Mutating an antibody Fv against a heavy-metal-associated domain

The target is a heavy-metal-associated domain-containing protein from Methanosarcinaceae.

Target sequence (residues unprefixed): MTEDTIRIEGMACGHCQATVDKAIKSVNGVQDVNVDLENKQATVTYDPATASLDEIKSAVSNAGYTVVE

Starting Fv (heavy chain H: and light chain L:, each numbered sequentially): VH: EVQLQQSGPELVKPGASVKISCKASGYTFTNLNINWMKQSPEKSLEWIGEIGSGPIEDTDNQKFKAKATLTVDKSSSTAYMQLKSLTSEDSAVYYCARNSFDYWGQGTSVTVSS VL: DIVLTQSPASLAVSLGQRATISCRASESLLYKNNYGLQWYQQKPGQPPKVLIYAAKLLQSGVPARFSGSGSGTDFSLNIHPVEEDDIAMYFCQQDYDDVLTFGGGTKLEIK

The predicted pose of the binder on its target:
């Protein structure tokens, strides 16, 4: 299991936490997600053999948020 | 800078239809997720629905199911809302906003008059 | 649908004083550790502008004299000190439910 933190712009709503959480959890291999609205980031625990950070970032982008590199 | 540019004001007769556009620019997105709101002169804002093509399911206000149709043209980064069978109760300012509601379009006034 | 009841409908406050606007929800808005409640400012001829999100978090670029508080079903927007630029309508909005709803609005004036 690997843990990475993704910085996300555009999370300016209470629902944003739920939306980003659901988007990231939809990626196969993701075990846990913690969305921090105040610090504009998400911490993701995932199996690197099954999921990649690029797939997780794409899920966030597909949900309409901007991932900051 | 993020911009949501809406189409201009509409003056229409009862029974007609209008199609309002909302063009997004100035930010990075894979899918265009746009919310639509109605603001009548004497009422607070009402949410109509959200359109998007990502993994998140769209949820619409059933009050507007027979009234509004939401679509997206990804190639032009433009969201559309069509309002049909217009009555005077549909006269309002309509807004688009992106999914976090941090940026809104300037509003489109629709006036239904005989 | 979740009903949001704002009070008062209008409020007149002296410059430099505190304005407090209330929003009461018909159901709890708690999602994990955050509340699905936003506060917006709307000036004539303009779209709403988000001030506070998740009940207590200040939006980037919004002055610190705006603050949000509350929990469960009872929420407040505080403005202290009130400035002339604060003359506007204020709305609460919930995004806890699948169907988003707004409060009826509060008009703030300077007396």
């Amino acid at each position: 299991m690997t843990e990475d933190t993704i910085r996300i712009e555009g999370m300016a709503c209470g629902h944003c936490q739920a939306t980003v959480d659901k988007a990231i959890k939809s990626v196969n291999g993701v075990q846990d997600v913690n969305v921090d609205l105040e610090n504009k980031q998400a911490t993701v625990t995932y199996d690197p053999a099954t999921a990649s950070l690029d797939e997780i970032k794409s899920a966030v982008s597909n949900a309409g948020y901007t991932v900051v590199e | 800078e993020v911009q949501l540019q809406q189409s201009g004001p509409e003056l229409v007769k009862p029974g007609a239809s209008v199609k309002i556009s909302c063009k997004a620019s100035g930010y990075t997105f894979t899918n265009l997720n746009i919310n639509w709101m109605k603001q009548s002169p004497e009422k607070s804002l009402e949410w109509i629905g959200e359109i998007g093509s990502g993994p998140i399911e769209d949820t619409d206000n059933q009050k507007f199911k027979a009234k509004a149709t939401l679509t997206v043209d990804k190639s032009s980064s433009t969201a559309y809302m069509q309002l049909k069978s217009l009555t005077s109760e549909d006269s309002a300012v309509y807004y688009c906003a992106r999914n976090s509601f941090d940026y809104w379009g300037q509003g489109t006034s629709v006036t239904v008059s005989s | 649908d979740i009903v949001l009841t704002q009070s008062p409908a209008s409020l007149a406050v002296s410059l430099g004083q505190r304005a407090t606007i209330s929003c009461r929800a018909s159901e709890s808005l708690l999602y994990k550790n955050n509340y699905g409640l936003q506060w917006y400012q709307q000036k004539p001829g303009q779209p709403p502008k988000v001030l506070i999100y998740a009940a207590k978090l200040l939006q980037s670029g919004v002055p610190a004299r705006f603050s949000g508080s509350g929990s469960g079903t009872d929420f407040s927007l505080n403005i202290h000190p009130v400035e002339e630029d604060d003359i506007a309508m204020y709305f609460c909005q919930q995004d806890y439910d699948d169907v988003l709803t707004f409060g009826g609005g509060t008009k703030l004036e300077i007396k």

All structures and binding effects here are inferred by computation, not observed in experiments.

Candidate 1. What is the expected effect of isoleucine in place of H:Asn99, in CDR-H3?

Prediction: Binding likely improves. The asparagine hydrogen-bonds to the Ala63 backbone and rests against Gly64 and Tyr65. Isoleucine keeps only the Tyr65 contact, but a nonpolar side chain may suit that ring better. Nearby, H:Arg98 gains a salt bridge to Glu9. This becomes the template, the best design so far and the basis for mutation and comparison.

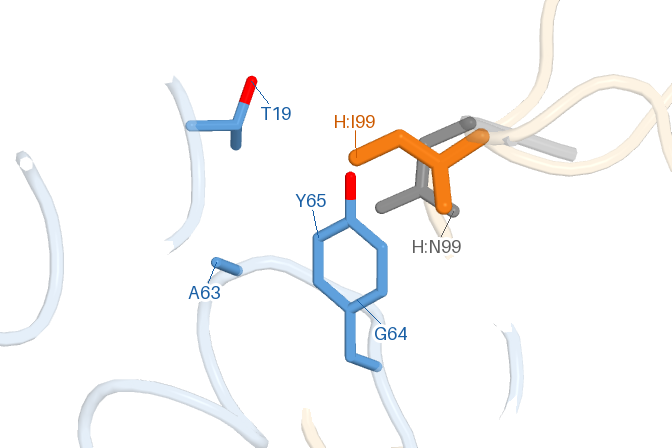
Isoleucine (orange) in place of H:Asn99 (gray), with target Ala63, Gly64 and Tyr65 (blue). Each close-up shows one of several predicted models, with close polar atoms joined by dashes; the text counts only contacts that most of the models share.

Candidate 2. Does glycine in place of H:Ile99 affect binding?

Prediction: It seems to, and binding weakens. Glycine leaves Tyr65 and only grazes His15, while CDR-H1 loses contacts with Ser61, Asn62 and Thr66. Bulk here may help seat the heavy chain. Isoleucine stays.

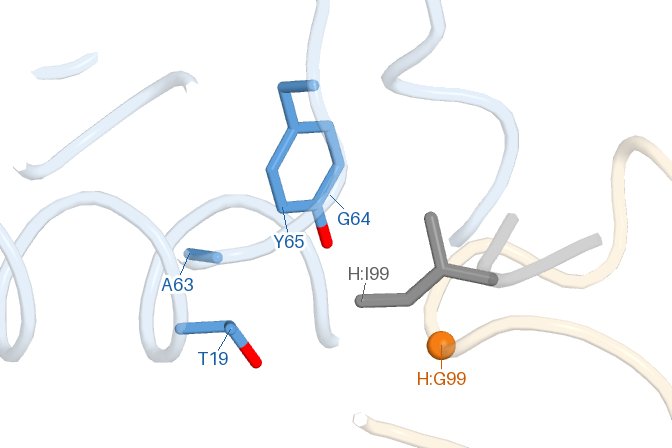
Glycine in place of H:Ile99, with Ala63, Gly64 and Tyr65.

Candidate 3. Is binding preserved, improved or reduced with glycine in place of L:Asn34, in CDR-L1?

Prediction: Reduced. The hydrogen bond to Gln17 and the contact with Leu37 disappear, as does the salt bridge from L:Lys32 to Asp21. The amide probably helps position the loop, and the template keeps it.

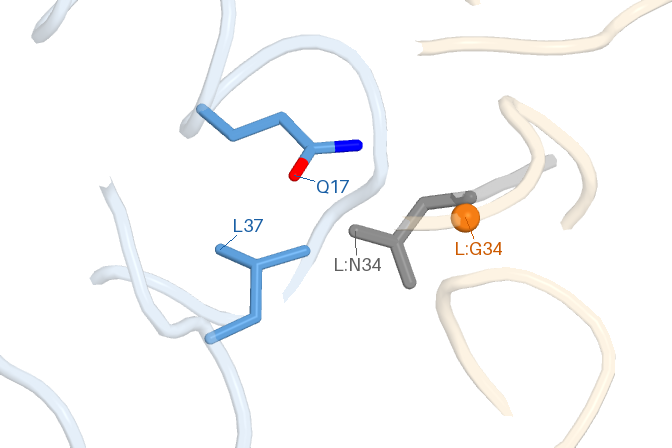
Glycine in place of L:Asn34, with Gln17 and Leu37.

Candidate 4. How should serine in place of H:Thr30, in CDR-H1, compare with the template?

Prediction: Binding is likely comparable. Serine retains the hydrogen bonds to Ser61 and still lies against Ser61 and Asn62, so threonine's methyl group appears dispensable. The template is unchanged.

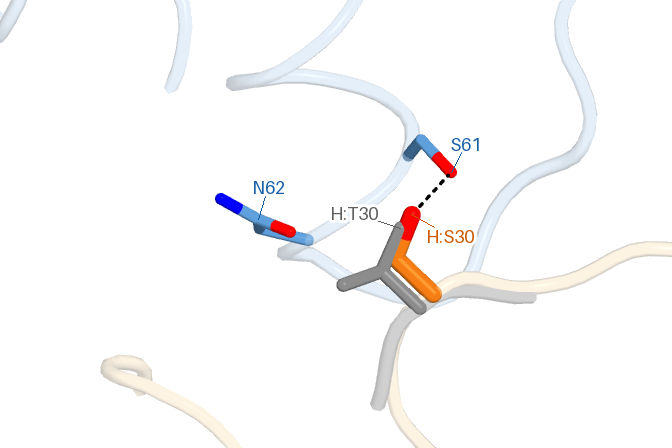
Serine in place of H:Thr30, with Ser61 and Asn62.

Candidate 5. Does leucine in place of H:Thr30 alter binding?

Prediction: It doesn't appear to. Leucine touches the same residues without hydrogen-bonding to Ser61. Either those bonds matter little, or new contacts from H:Asn31 and H:Pro55 to Asn62 compensate. Threonine stays.

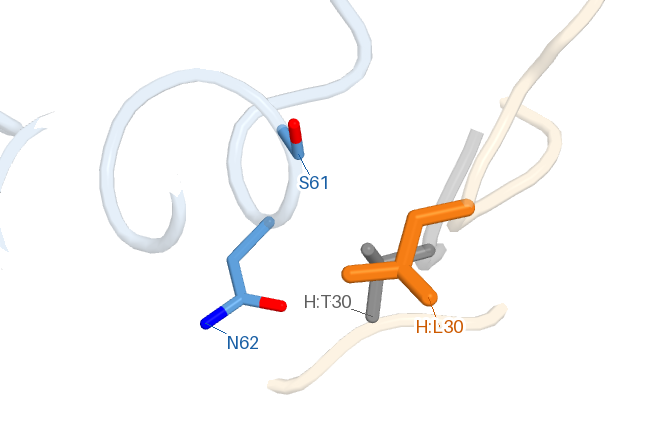
Leucine in place of H:Thr30, with Ser61 and Asn62.

Candidate 6. Is binding preserved, improved or reduced with tryptophan in place of H:Ser100 (CDR-H3) and glutamine in place of L:Tyr31 (CDR-L1)?

Prediction: Reduced. Tryptophan spreads over Gly10, Ala12 and Tyr65 but forfeits serine's hydrogen bond to the Gly10 backbone. Glutamine trades tyrosine's packing against Gln17 and Ala18 for a hydrogen bond to His15. Either mutation could be responsible, and neither is kept.

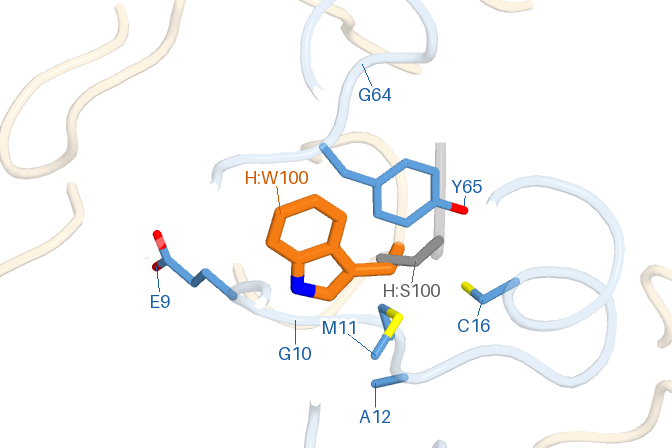
Tryptophan in place of H:Ser100, with Gly10, Ala12 and Tyr65.

Candidate 7. What outcome is expected from proline in place of H:Asp102, in CDR-H3?

Prediction: Binding likely resembles the template's. Proline removes a negative charge near Glu9 but only brushes Ala12, where aspartate sits closely. Its neighbors gain contacts with Gly10, Ala12 and Gly64, while CDR-H1 loses some with Ser61, Asn62 and Thr66. These effects may cancel, and aspartate stays.

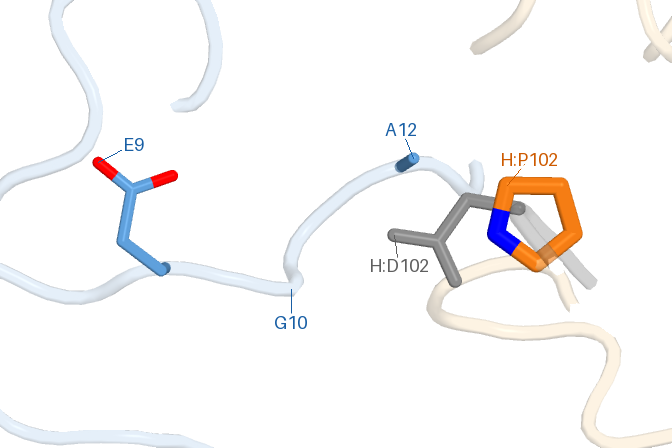
Proline in place of H:Asp102, with Glu9, Gly10 and Ala12.

Candidate 8. Do tyrosine in place of H:Thr30 and phenylalanine in place of H:Asn33, both in CDR-H1, affect binding?

Prediction: They don't appear to. Tyrosine lies against Ser61 and Asn62 without threonine's hydrogen bonds, and phenylalanine extends asparagine's Gly64 contact to Ala63. Together the rings seem tolerated but offer no clear advantage, so neither is adopted.

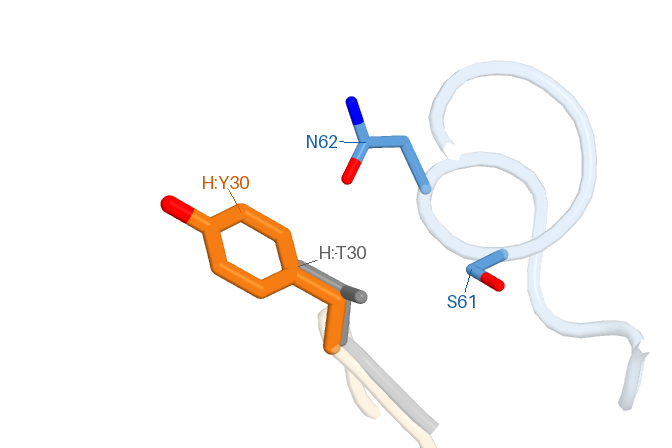
Tyrosine in place of H:Thr30, with Ser61 and Asn62.

Candidate 9. Does glutamine in place of the framework residue L:Tyr53 preserve, improve or reduce binding?

Prediction: It reduces binding. Tyrosine covers Ala12 and Cys13 while hydrogen-bonding to Lys40 and the Leu37 backbone. Glutamine retains only the Ala12 contact, and the H:Arg98 salt bridge also goes. A ring with a polar tip seems suited to spanning this patch, and tyrosine stays.

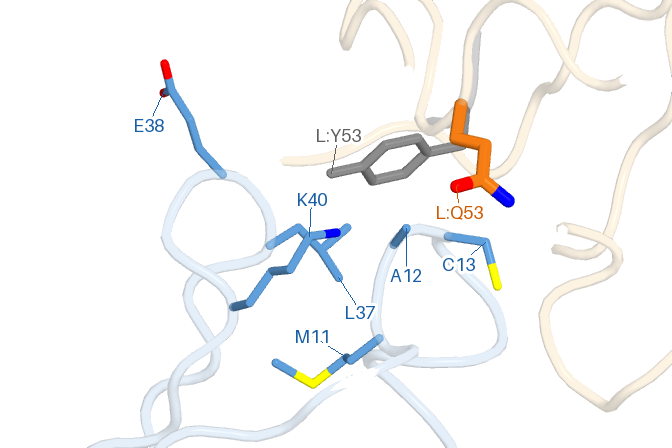
Glutamine in place of L:Tyr53, with Ala12, Cys13, Leu37 and Lys40.

Candidate 10. How should tyrosine in place of L:Asp95, in CDR-L3, compare with the template?

Prediction: Binding is likely severely impaired. Aspartate hydrogen-bonds to the backbone of Gly14 and His15 at the start of a helix, where exposed amides generally welcome a negative charge. The mutant cannot be placed reliably on the target, so crowding by the ring is only a guess. Aspartate stays.

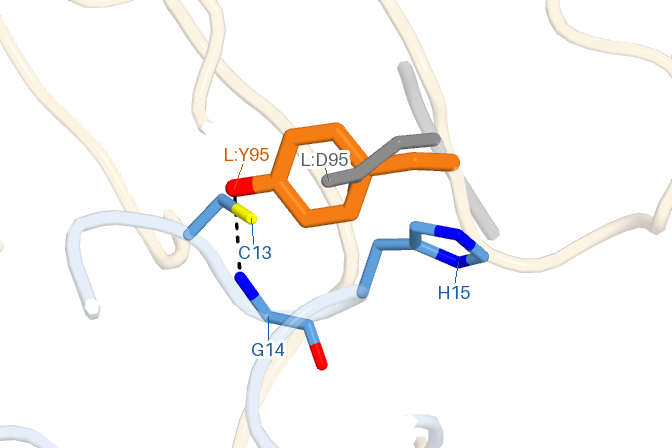
Tyrosine in place of L:Asp95, with Cys13, Gly14 and His15.

Candidate 11. Does arginine in place of H:Asp58, in CDR-H2, affect binding?

Prediction: It seems to, and binding improves. Aspartate has no lasting contact with the target, whereas the longer arginine reaches His15. Neighboring H:Glu57 also gains hydrogen bonds to His15 and Thr19, suggesting that the loop engages more fully. This becomes the template.

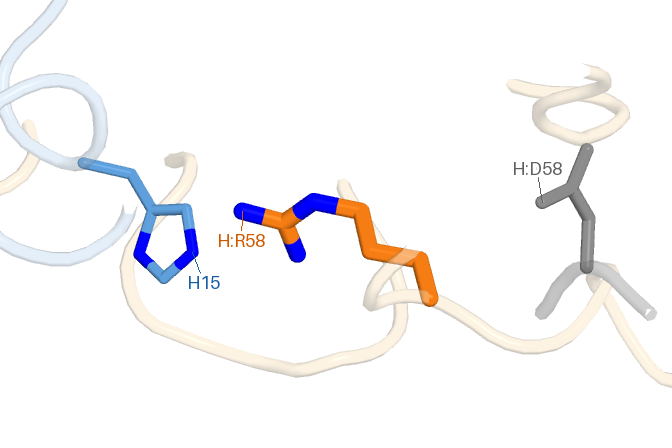
Arginine in place of H:Asp58, with His15 and the previous binder overlaid on the new pose.

Candidate 12. Is binding preserved, improved or reduced with arginine in place of H:Asn33 (CDR-H1) and tyrosine in place of L:Leu57 (CDR-L2)?

Prediction: Improved. Asparagine only skims Ala63, while arginine hydrogen-bonds to its backbone. Tyrosine rests on Leu37 and Glu38 as leucine does, and nearby L:Gln59 gains a hydrogen bond to Lys40. The added polar contacts may explain the gain, though neither mutation can be credited alone. Both enter the template.

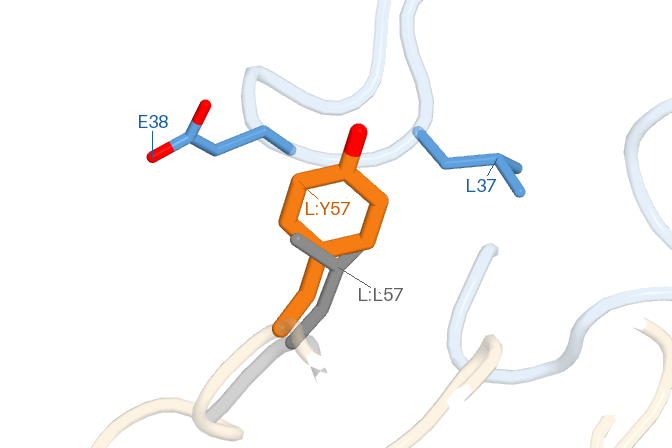
Tyrosine in place of L:Leu57, with Leu37 and Glu38.

Candidate 13. What is expected from valine in place of H:Ile99 together with alanine in place of L:Asp95?

Prediction: Binding is likely far weaker than the template's. Valine keeps the Tyr65 contact but loses Gly64. Alanine touches Cys13 and bonds to His15 backbone to backbone, but offers the helix no carboxylate. Candidate 10 casts suspicion on the loss of aspartate, although valine may contribute. Both mutations are dropped.

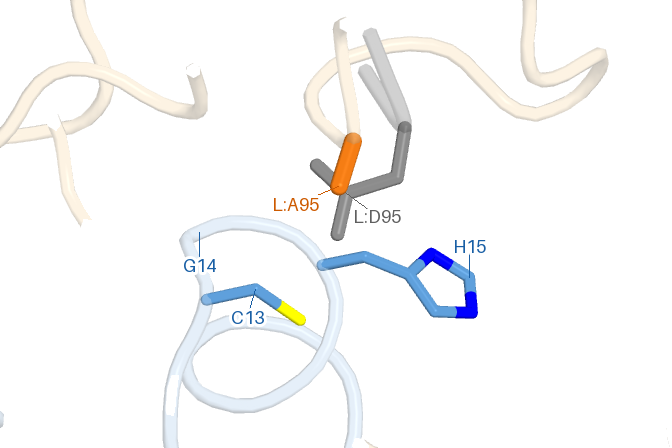
Alanine in place of L:Asp95, with Cys13, Gly14 and His15.

Candidate 14. Does glutamine in place of H:Arg58 change binding?

Prediction: It seems to weaken binding. Glutamine makes no persistent contact with the target, and H:Glu57 loses its hydrogen bond to Thr19. A shorter, neutral polar group apparently cannot replace arginine against His15, so arginine stays.

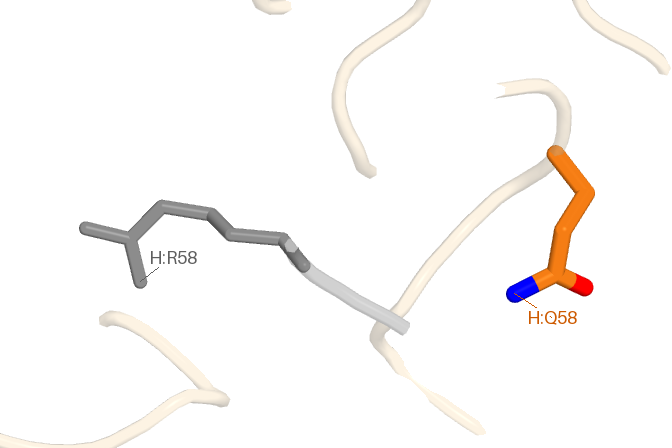
Glutamine in place of H:Arg58, with the previous binder overlaid on the new pose.

Candidate 15. Is binding preserved, improved or reduced with leucine in place of H:Arg58?

Prediction: Reduced. The His15 contact and the neighboring bond to Thr19 vanish again. Since aspartate, glutamine and leucine all fall short, arginine's reach or positive charge probably matters beyond simply removing an acid. The template is unchanged.

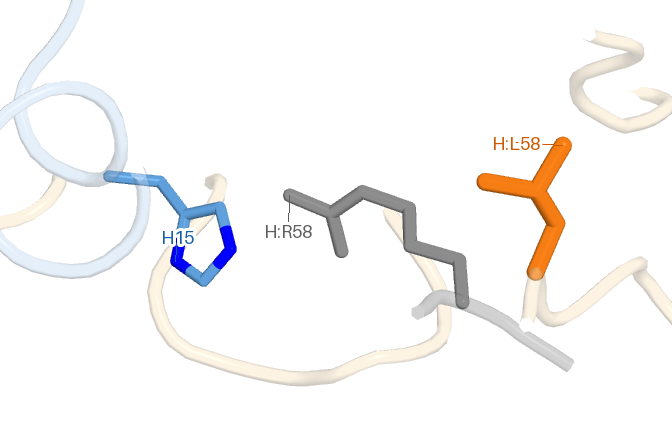
Leucine in place of H:Arg58, with His15.

The best design is candidate 12, which carries H:Arg33, H:Arg58, H:Ile99 and L:Tyr57. Its interface is modelled with confidence, and it is predicted to bind far better than the starting Fv.

Final sequence: VH: EVQLQQSGPELVKPGASVKISCKASGYTFTNLRINWMKQSPEKSLEWIGEIGSGPIERTDNQKFKAKATLTVDKSSSTAYMQLKSLTSEDSAVYYCARISFDYWGQGTSVTVSS VL: DIVLTQSPASLAVSLGQRATISCRASESLLYKNNYGLQWYQQKPGQPPKVLIYAAKYLQSGVPARFSGSGSGTDFSLNIHPVEEDDIAMYFCQQDYDDVLTFGGGTKLEIK

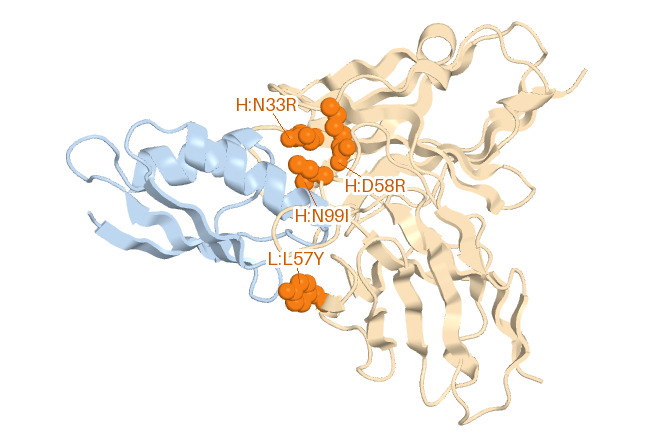
The final complex, with the target pale blue, the binder pale orange and the mutated side chains as orange spheres.

Against this target, the predictions most strongly favor keeping L:Asp95, a short acid at the helix beginning with Gly14 and His15. They also favor the ring and hydroxyl of L:Tyr53 across Ala12, Cys13 and Lys40, the amide of L:Asn34 at Gln17, the nonpolar bulk of H:Ile99 on Tyr65, and the long, basic H:Arg58 on His15. H:Arg33 and L:Tyr57 are supported only as a pair. H:Thr30 tolerates small, aliphatic or aromatic replacements, and H:Asp102 tolerates proline. The predictions argue against glycine at H:Ile99 or L:Asn34, glutamine at L:Tyr53, shorter side chains at H:Arg58, and tryptophan at H:Ser100 combined with glutamine at L:Tyr31.